# A nanobody against pyrimidine/purine nucleoside phosphorylase

A tyrosine on one strand of pyrimidine/purine nucleoside phosphorylase, our target, offers a binder both a ring to lean on and a hydroxyl for hydrogen bonding. The site around it is built mostly from strands, with a few loops.

Target sequence: MSEFSGVTVVREANIYFNGAVASHTVLFPDGSKKTLGIMQPGEYTFSTGAAELMEILSGELDLQLAGETGWRRIGGGQSFEVPANSSFTMKVQTVSDYCCSFLS

Starting nanobody (VHH): QLQLVESGGGLVQAGGSLRLSCTASGSLFSMGWFRQGPGKEREFVAVIFLRDGSTNYVDSVKGRFTISRDNAKNTLYLQMNSLKSEDTAVYYCAAQESSDAMAEMYWGKGTRVTVSS

Predicted structure:
């Protein structure tokens, strides 16, 4: 589908939630980074330092940002932003494939 | 494995104050407080980022709660002033070891805060 060219991939994986979330860090020539990962079904809460763009490449999940009372369904081909210095929770319904970018 | 131990919860009258503490070891990127009120889902309260000391709070506690950390003691604090009945919850300490966007969140067991009218 889509691809990154001319990048550095960090060989060691990021393993979280006992393997339920795993990713590799991708470093770009301009000094930016992204992570490419897989999430198993489950509920996960994260805190964010920098603002983030989460692109869901495949799968289905329900999203709640800090301070919200409802849930939004997010599917493959959709994305969402998370504010800096905040948190979000995902209820992942099916195995989901993502790309996370840090917004500055 | 990262261990988080909360303390400082209790019963307090509305308008009163409490200070929650959480001890943690290791090299951390962020620490924070979440709370779960009766019949509610867990919600974000406050976060502190250890590299630069920056903080953020949910709107409902701004001006009343202060998050801080004593680096020498590896202790996170939440100073809660002007407490209201809606602040009644189990308060959880949380921490992340990495700035990775999807880094695992580690949780304490929680400490109960009850605010009586």
């Amino acid at each position: 589908m889509s691809e990154f060219s001319g990048v550095t991939v960090v060989r060691e994986a990021n393993i979280y939630f006992n393997g339920a979330v795993a990713s590799h860090t991708v470093l770009f020539p301009d000094g930016s980074k992204k992570t490419l990962g897989i999430m198993q079904p489950g509920e996960y809460t994260f805190s964010t330092g920098a603002a983030e763009l989460m692109e869901i490449l495949s799968g289905e999940l329900d999203l709640q940002l800090a301070g919200e009372t409802g849930w939004r369904r997010i599917g493959g081909g959709q994305s969402f932003e998370v504010p800096a210095n905040s948190s979000f929770t995902m209820k992942v319904q099916t195995v989901s494939d993502y790309c996370c970018s840090f917004l500055s | 494995q990262l261990q988080l131990v909360e303390s400082g919860g209790g019963l307090v009258q509305a308008g009163g104050s409490l200070r929650l503490s959480c001890t943690a070891s290791g090299s951390l990127f962020s620490m924070g407080w979440f709370r779960q009120g009766p019949g509610k889902e867990r919600e974000f309260v406050a976060v502190i980022f250890l590299r630069d000391g920056s903080t953020n709070y949910v709107d409902s506690v701004k001006g009343r709660f202060t998050i801080s950390r004593d680096n020498a003691k590896n202790t996170l604090y939440l100073q809660m002033n002007s407490l209201k009945s809606e602040d009644t919850a189990v308060y959880y300490c949380a921490a992340q070891e990495s700035s990775d966007a999807m880094a695992e969140m580690y949780w304490g067991k929680g400490t109960r805060v009850t605010v009586s009218s």

Numbering runs sequentially along each chain, with no antibody scheme, making that tyrosine target Y16. However plausible they look, all structures and binding effects here are computed rather than measured. Each variant is made from, and compared with, the best design so far.

## Q96→K

Binder Q96, at the base of the CDR3 loop, rests against target S47. Carrying Q96→K, the binder forms a weaker predicted interaction than the start, so glutamine stays. No reliable pose emerges to explain why.

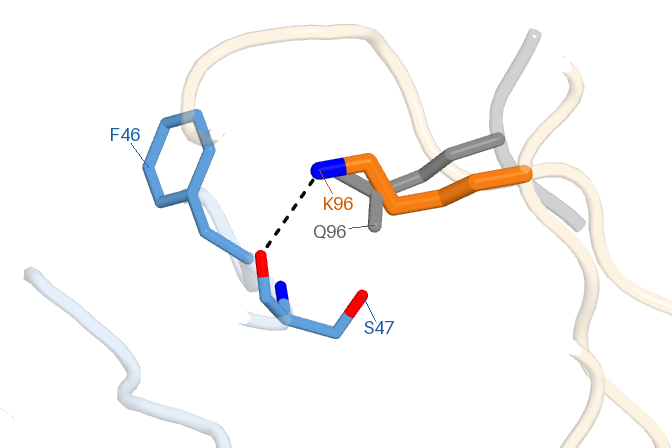
Binder Q96→K beside target F46 and S47, with the old side chain gray, the new one orange and target residues blue. Dashes in these pictures mark polar contacts in a single prediction; a bond that most other predictions lack is treated as absent in the text.

## S99→D

Binder S99, in CDR3, only grazes target F102. For S99→D, the predicted verdict is stabilizing for binding, and the replacement is carried forward. The aspartate brushes target K33 and F102, so attraction to the lysine may help. Elsewhere, binder F29 meets target G49, while binder A101 and M102 leave target E52 and V21, respectively.

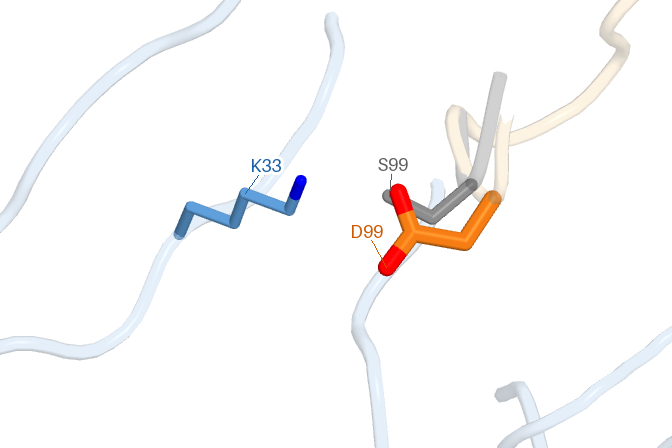
Binder S99→D beside target K33.

## Q96→K alongside D99

Binder Q96 now both touches target S47 and hydrogen-bonds to its backbone. Incorporating Q96→K is expected to reduce affinity, and it is set aside. Lysine keeps the backbone bond but loses the packing, and binder A101 leaves target C100 and F102. These losses may outweigh the return of binder M102 to target V21.

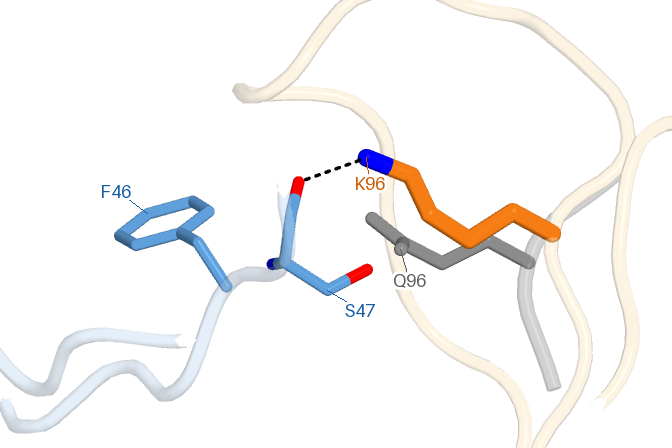
Binder Q96→K near target F46 and S47.

## M105→H

Binder M105, late in CDR3, lies along target strand residues T45, F46 and S47. With M105→H, the modelled interaction is far weaker than that of the best design so far. The variant cannot be placed with confidence, but a rigid, polar ring probably follows this strand less well than flexible methionine.

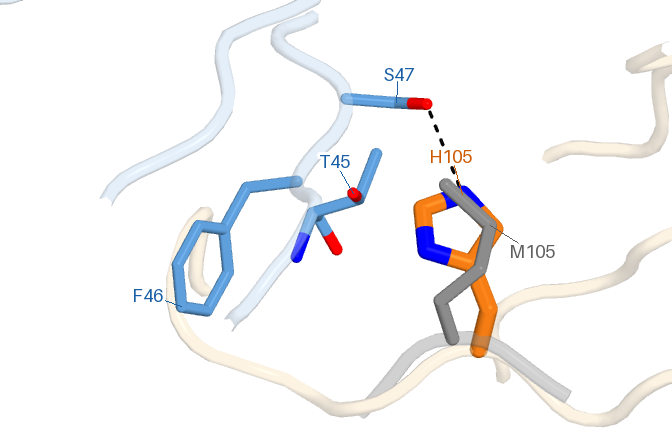
Binder M105→H beside target T45, F46 and S47.

## E104→D

Binder E104 leans on target Y16 and F17 and hydrogen-bonds to the F17 backbone. The change E104→D is computed to be strongly destabilizing for binding. Aspartate retains the charge, the bond and the Y16 contact but no longer packs against F17. Other contacts shift too, though its shorter reach is a likely cause.

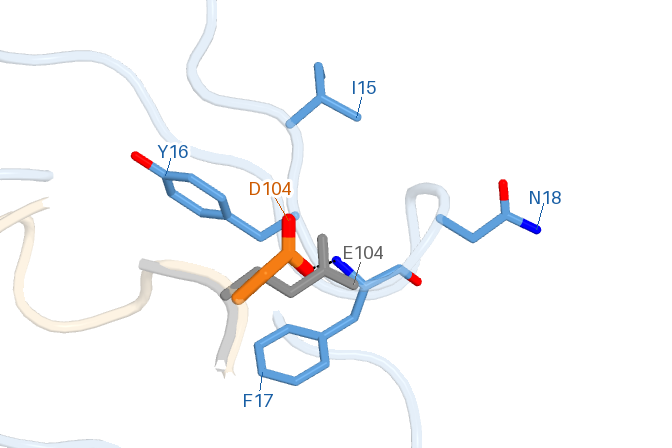
Binder E104→D beside target I15, Y16, F17 and N18.

## A101→Y

Binder A101, in mid-CDR3, nestles against target C100 and F102. Incorporating A101→Y is predicted to reduce affinity sharply. No dependable pose results; presumably a space that suits a methyl group cannot hold an aromatic ring.

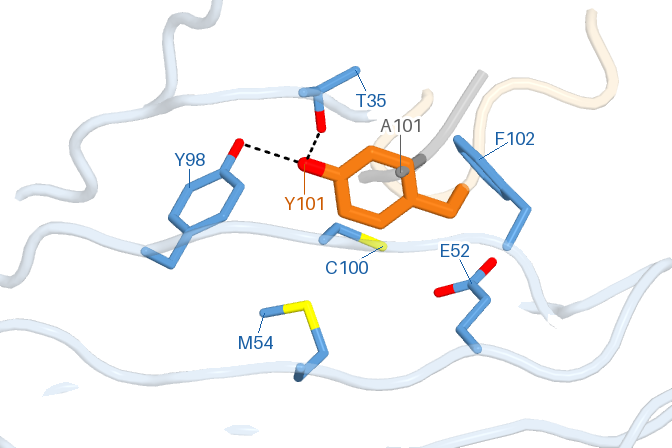
Binder A101→Y among target residues including E52, C100 and F102.

## D100→S

Binder D100 hydrogen-bonds to target N14 and Y16 and sits against that tyrosine. Carrying D100→S, the binder has a far weaker predicted interaction. Its placement is uncertain, but short, neutral serine probably cannot reproduce the bonds that a carboxylate accepts.

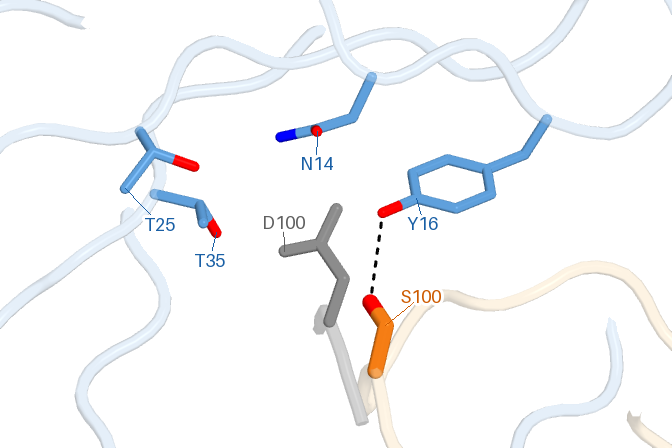
Binder D100→S near target N14, Y16, T25 and T35.

## E104→Y

Binder E104 still lies against target Y16 and F17, bonded to the latter's backbone. For E104→Y, the computed verdict is strongly destabilizing, and there is no trustworthy pose to inspect. Together with the aspartate result, this suggests a need for glutamate's reach without a ring's bulk.

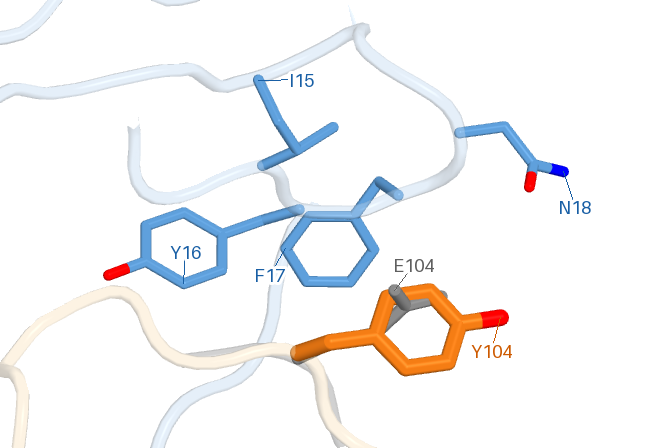
Binder E104→Y beside target I15, Y16, F17 and N18.

## S30→G

Binder S30, in CDR1, makes only glancing contact with target S47. Incorporating S30→G is expected to reduce affinity greatly. The variant has no convincing pose, and so faint a contact does not explain the loss. Glycine may make the loop too flexible.

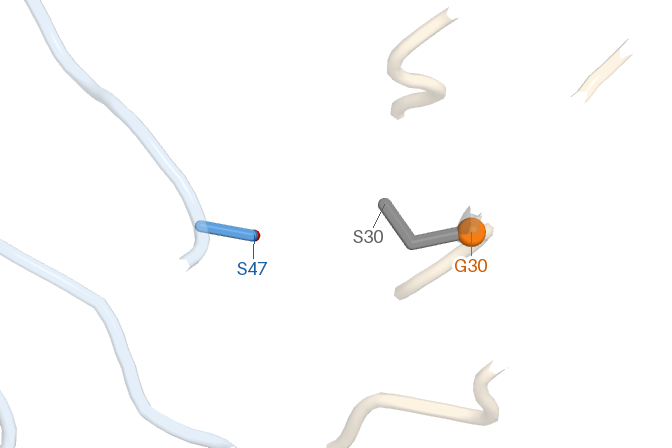
Binder S30→G near target S47, with the variant laid onto the earlier design's pose.

## M102→F

Binder M102 reaches into a hydrophobic cluster of target M39, F46, M54, M90 and Y98. With M102→F, the modelled interaction is far weaker, so the best design so far still carries only S99→D. The new contacts cannot be read reliably. Both residues are nonpolar, so shape probably matters: methionine bends where a flat ring cannot.

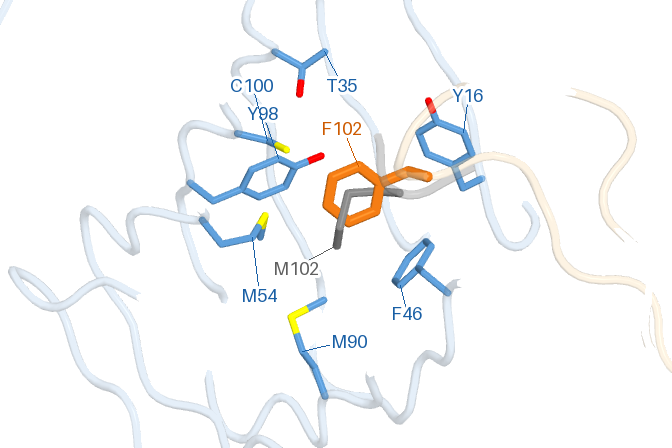
Binder M102→F among target residues including F46, M54, M90 and Y98.

## F49→N

Binder F49, in CDR2, covers target T48, G49 and N85. The change F49→N is predicted to stabilize binding and is kept. Asparagine only skims target G49 and N85, but N85 gains packing from binder V47 and a hydrogen bond from binder S54. Removing the ring may let these neighbours approach.

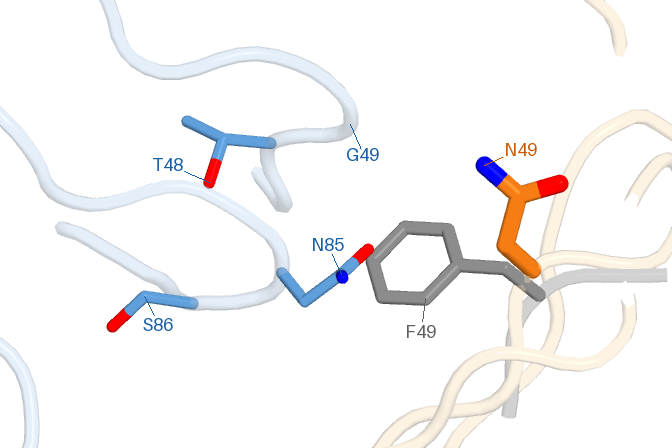
Binder F49→N beside target T48, G49, N85 and S86.

## V47→L

Binder V47, just before CDR2, now touches target N85. Incorporating V47→L is expected to leave affinity about the same, and valine stays. Leucine makes the same contact, so its extra carbon apparently adds little.

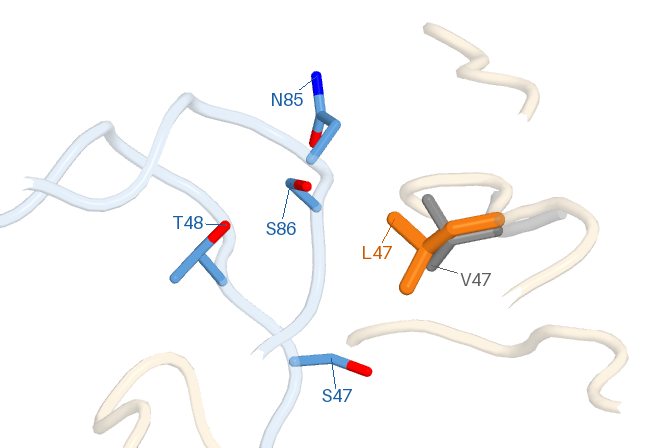
Binder V47→L near target S47, T48, N85 and S86.

## Q96→K alongside N49 and D99

In the best design so far, binder Q96 simply rests on target S47. Carrying Q96→K, this binder forms a stronger predicted interaction, and lysine is adopted. It hydrogen-bonds to both the backbone and the side chain of S47. Only F49→N separates this background from the last one in which lysine lost, so that replacement probably permits a better bonding geometry.

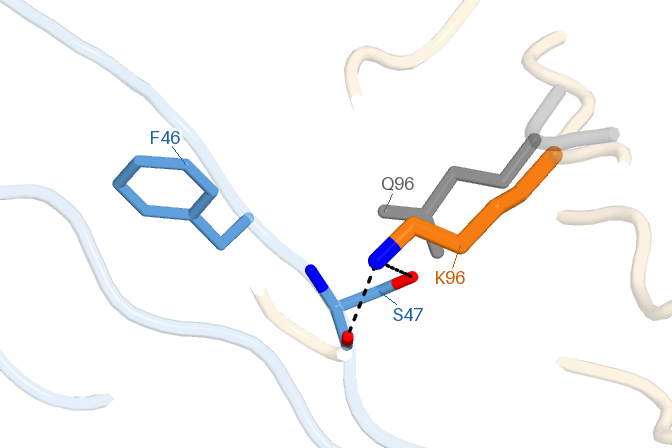
Binder Q96→K with target F46 and S47.

## F29→P

Binder F29, in CDR1, lies against target G49. For F29→P, the predicted verdict is strongly destabilizing. Proline makes no lasting target contact, and binder M102 loses touch with target F88. Both the missing aromatic ring and a constrained backbone may contribute.

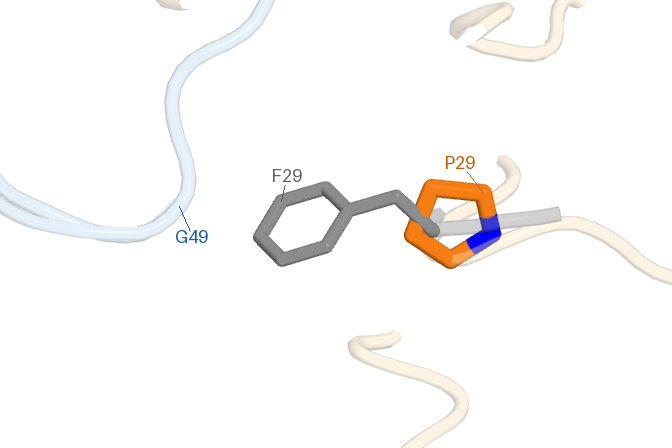
Binder F29→P beside target G49.

## A103→V

Binder A103 sits against target Y16. Incorporating A103→V is predicted to reduce affinity. Valine still touches Y16, but binder D100 gives up its bond and packing there and pairs with target K33, while binder A101 shifts from target E52 to C100 and F102. The branched side chain seems to displace its neighbours.

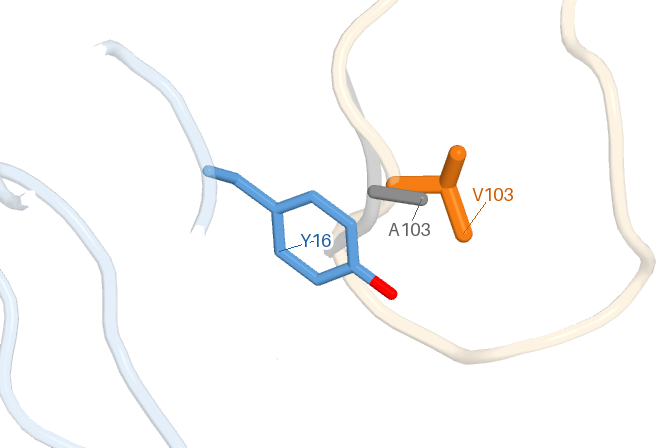
Binder A103→V beside target Y16.

## M105→Q

Binder M105 still spans target T45, F46 and S47. With M105→Q, the computed interaction is far weaker. Glutamine hydrogen-bonds to target S47, and binder F44 reaches target S86, but methionine's packing along the strand is gone. As with histidine, a polar group appears a poor substitute for nonpolar contact.

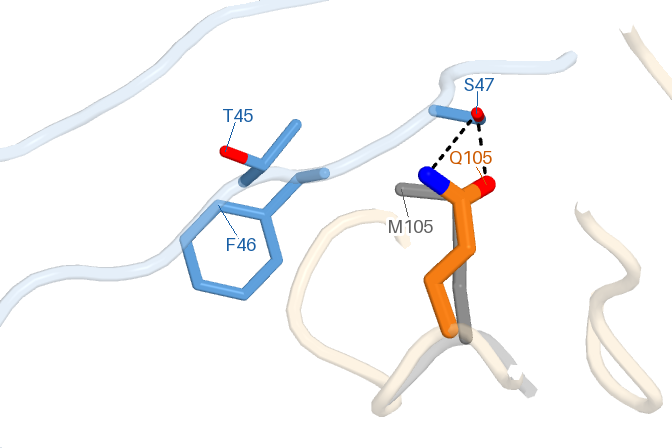
Binder M105→Q beside target T45, F46 and S47.

## F49→N + Q96→K + S99→D

The best design overall carries these replacements and is predicted to bind far better than the start. Its interface is confidently modelled and includes a salt bridge from binder D99 to target K33.

Final sequence: QLQLVESGGGLVQAGGSLRLSCTASGSLFSMGWFRQGPGKEREFVAVINLRDGSTNYVDSVKGRFTISRDNAKNTLYLQMNSLKSEDTAVYYCAAKESDDAMAEMYWGKGTRVTVSS

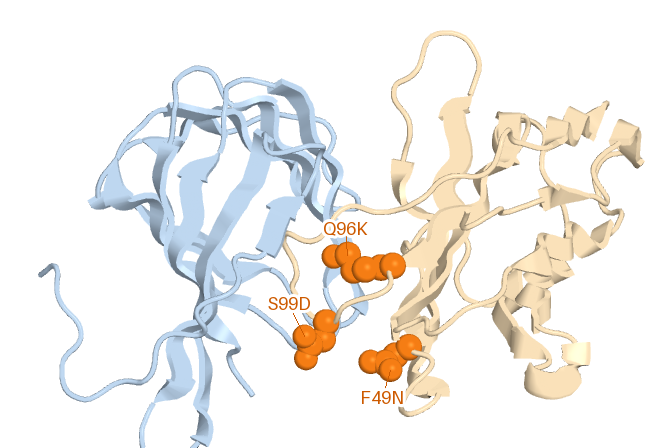
The final complex, with the target pale blue, the binder pale orange and side chains that differ from the start as orange spheres.

## What this target wants

The predictions favor an interface carried by CDR3. Flexible, nonpolar binder M102 fills the target's hydrophobic cluster, and binder M105 follows the target strand from T45 to S47. Acidic binder D99, D100 and E104 engage target K33, Y16 and F17, respectively, while binder A101 and A103 stay small.

Beyond that loop, they favor keeping binder F29 and S30, and asparagine over phenylalanine at binder position 49. Binder K96 is favored only in the background containing that asparagine.

On the binder, the predictions argue against added bulk at 101 or 103, a ring at 102, polar replacements at 105, losing the acid at 100, shortening or enlarging E104, and proline at 29 or glycine at 30.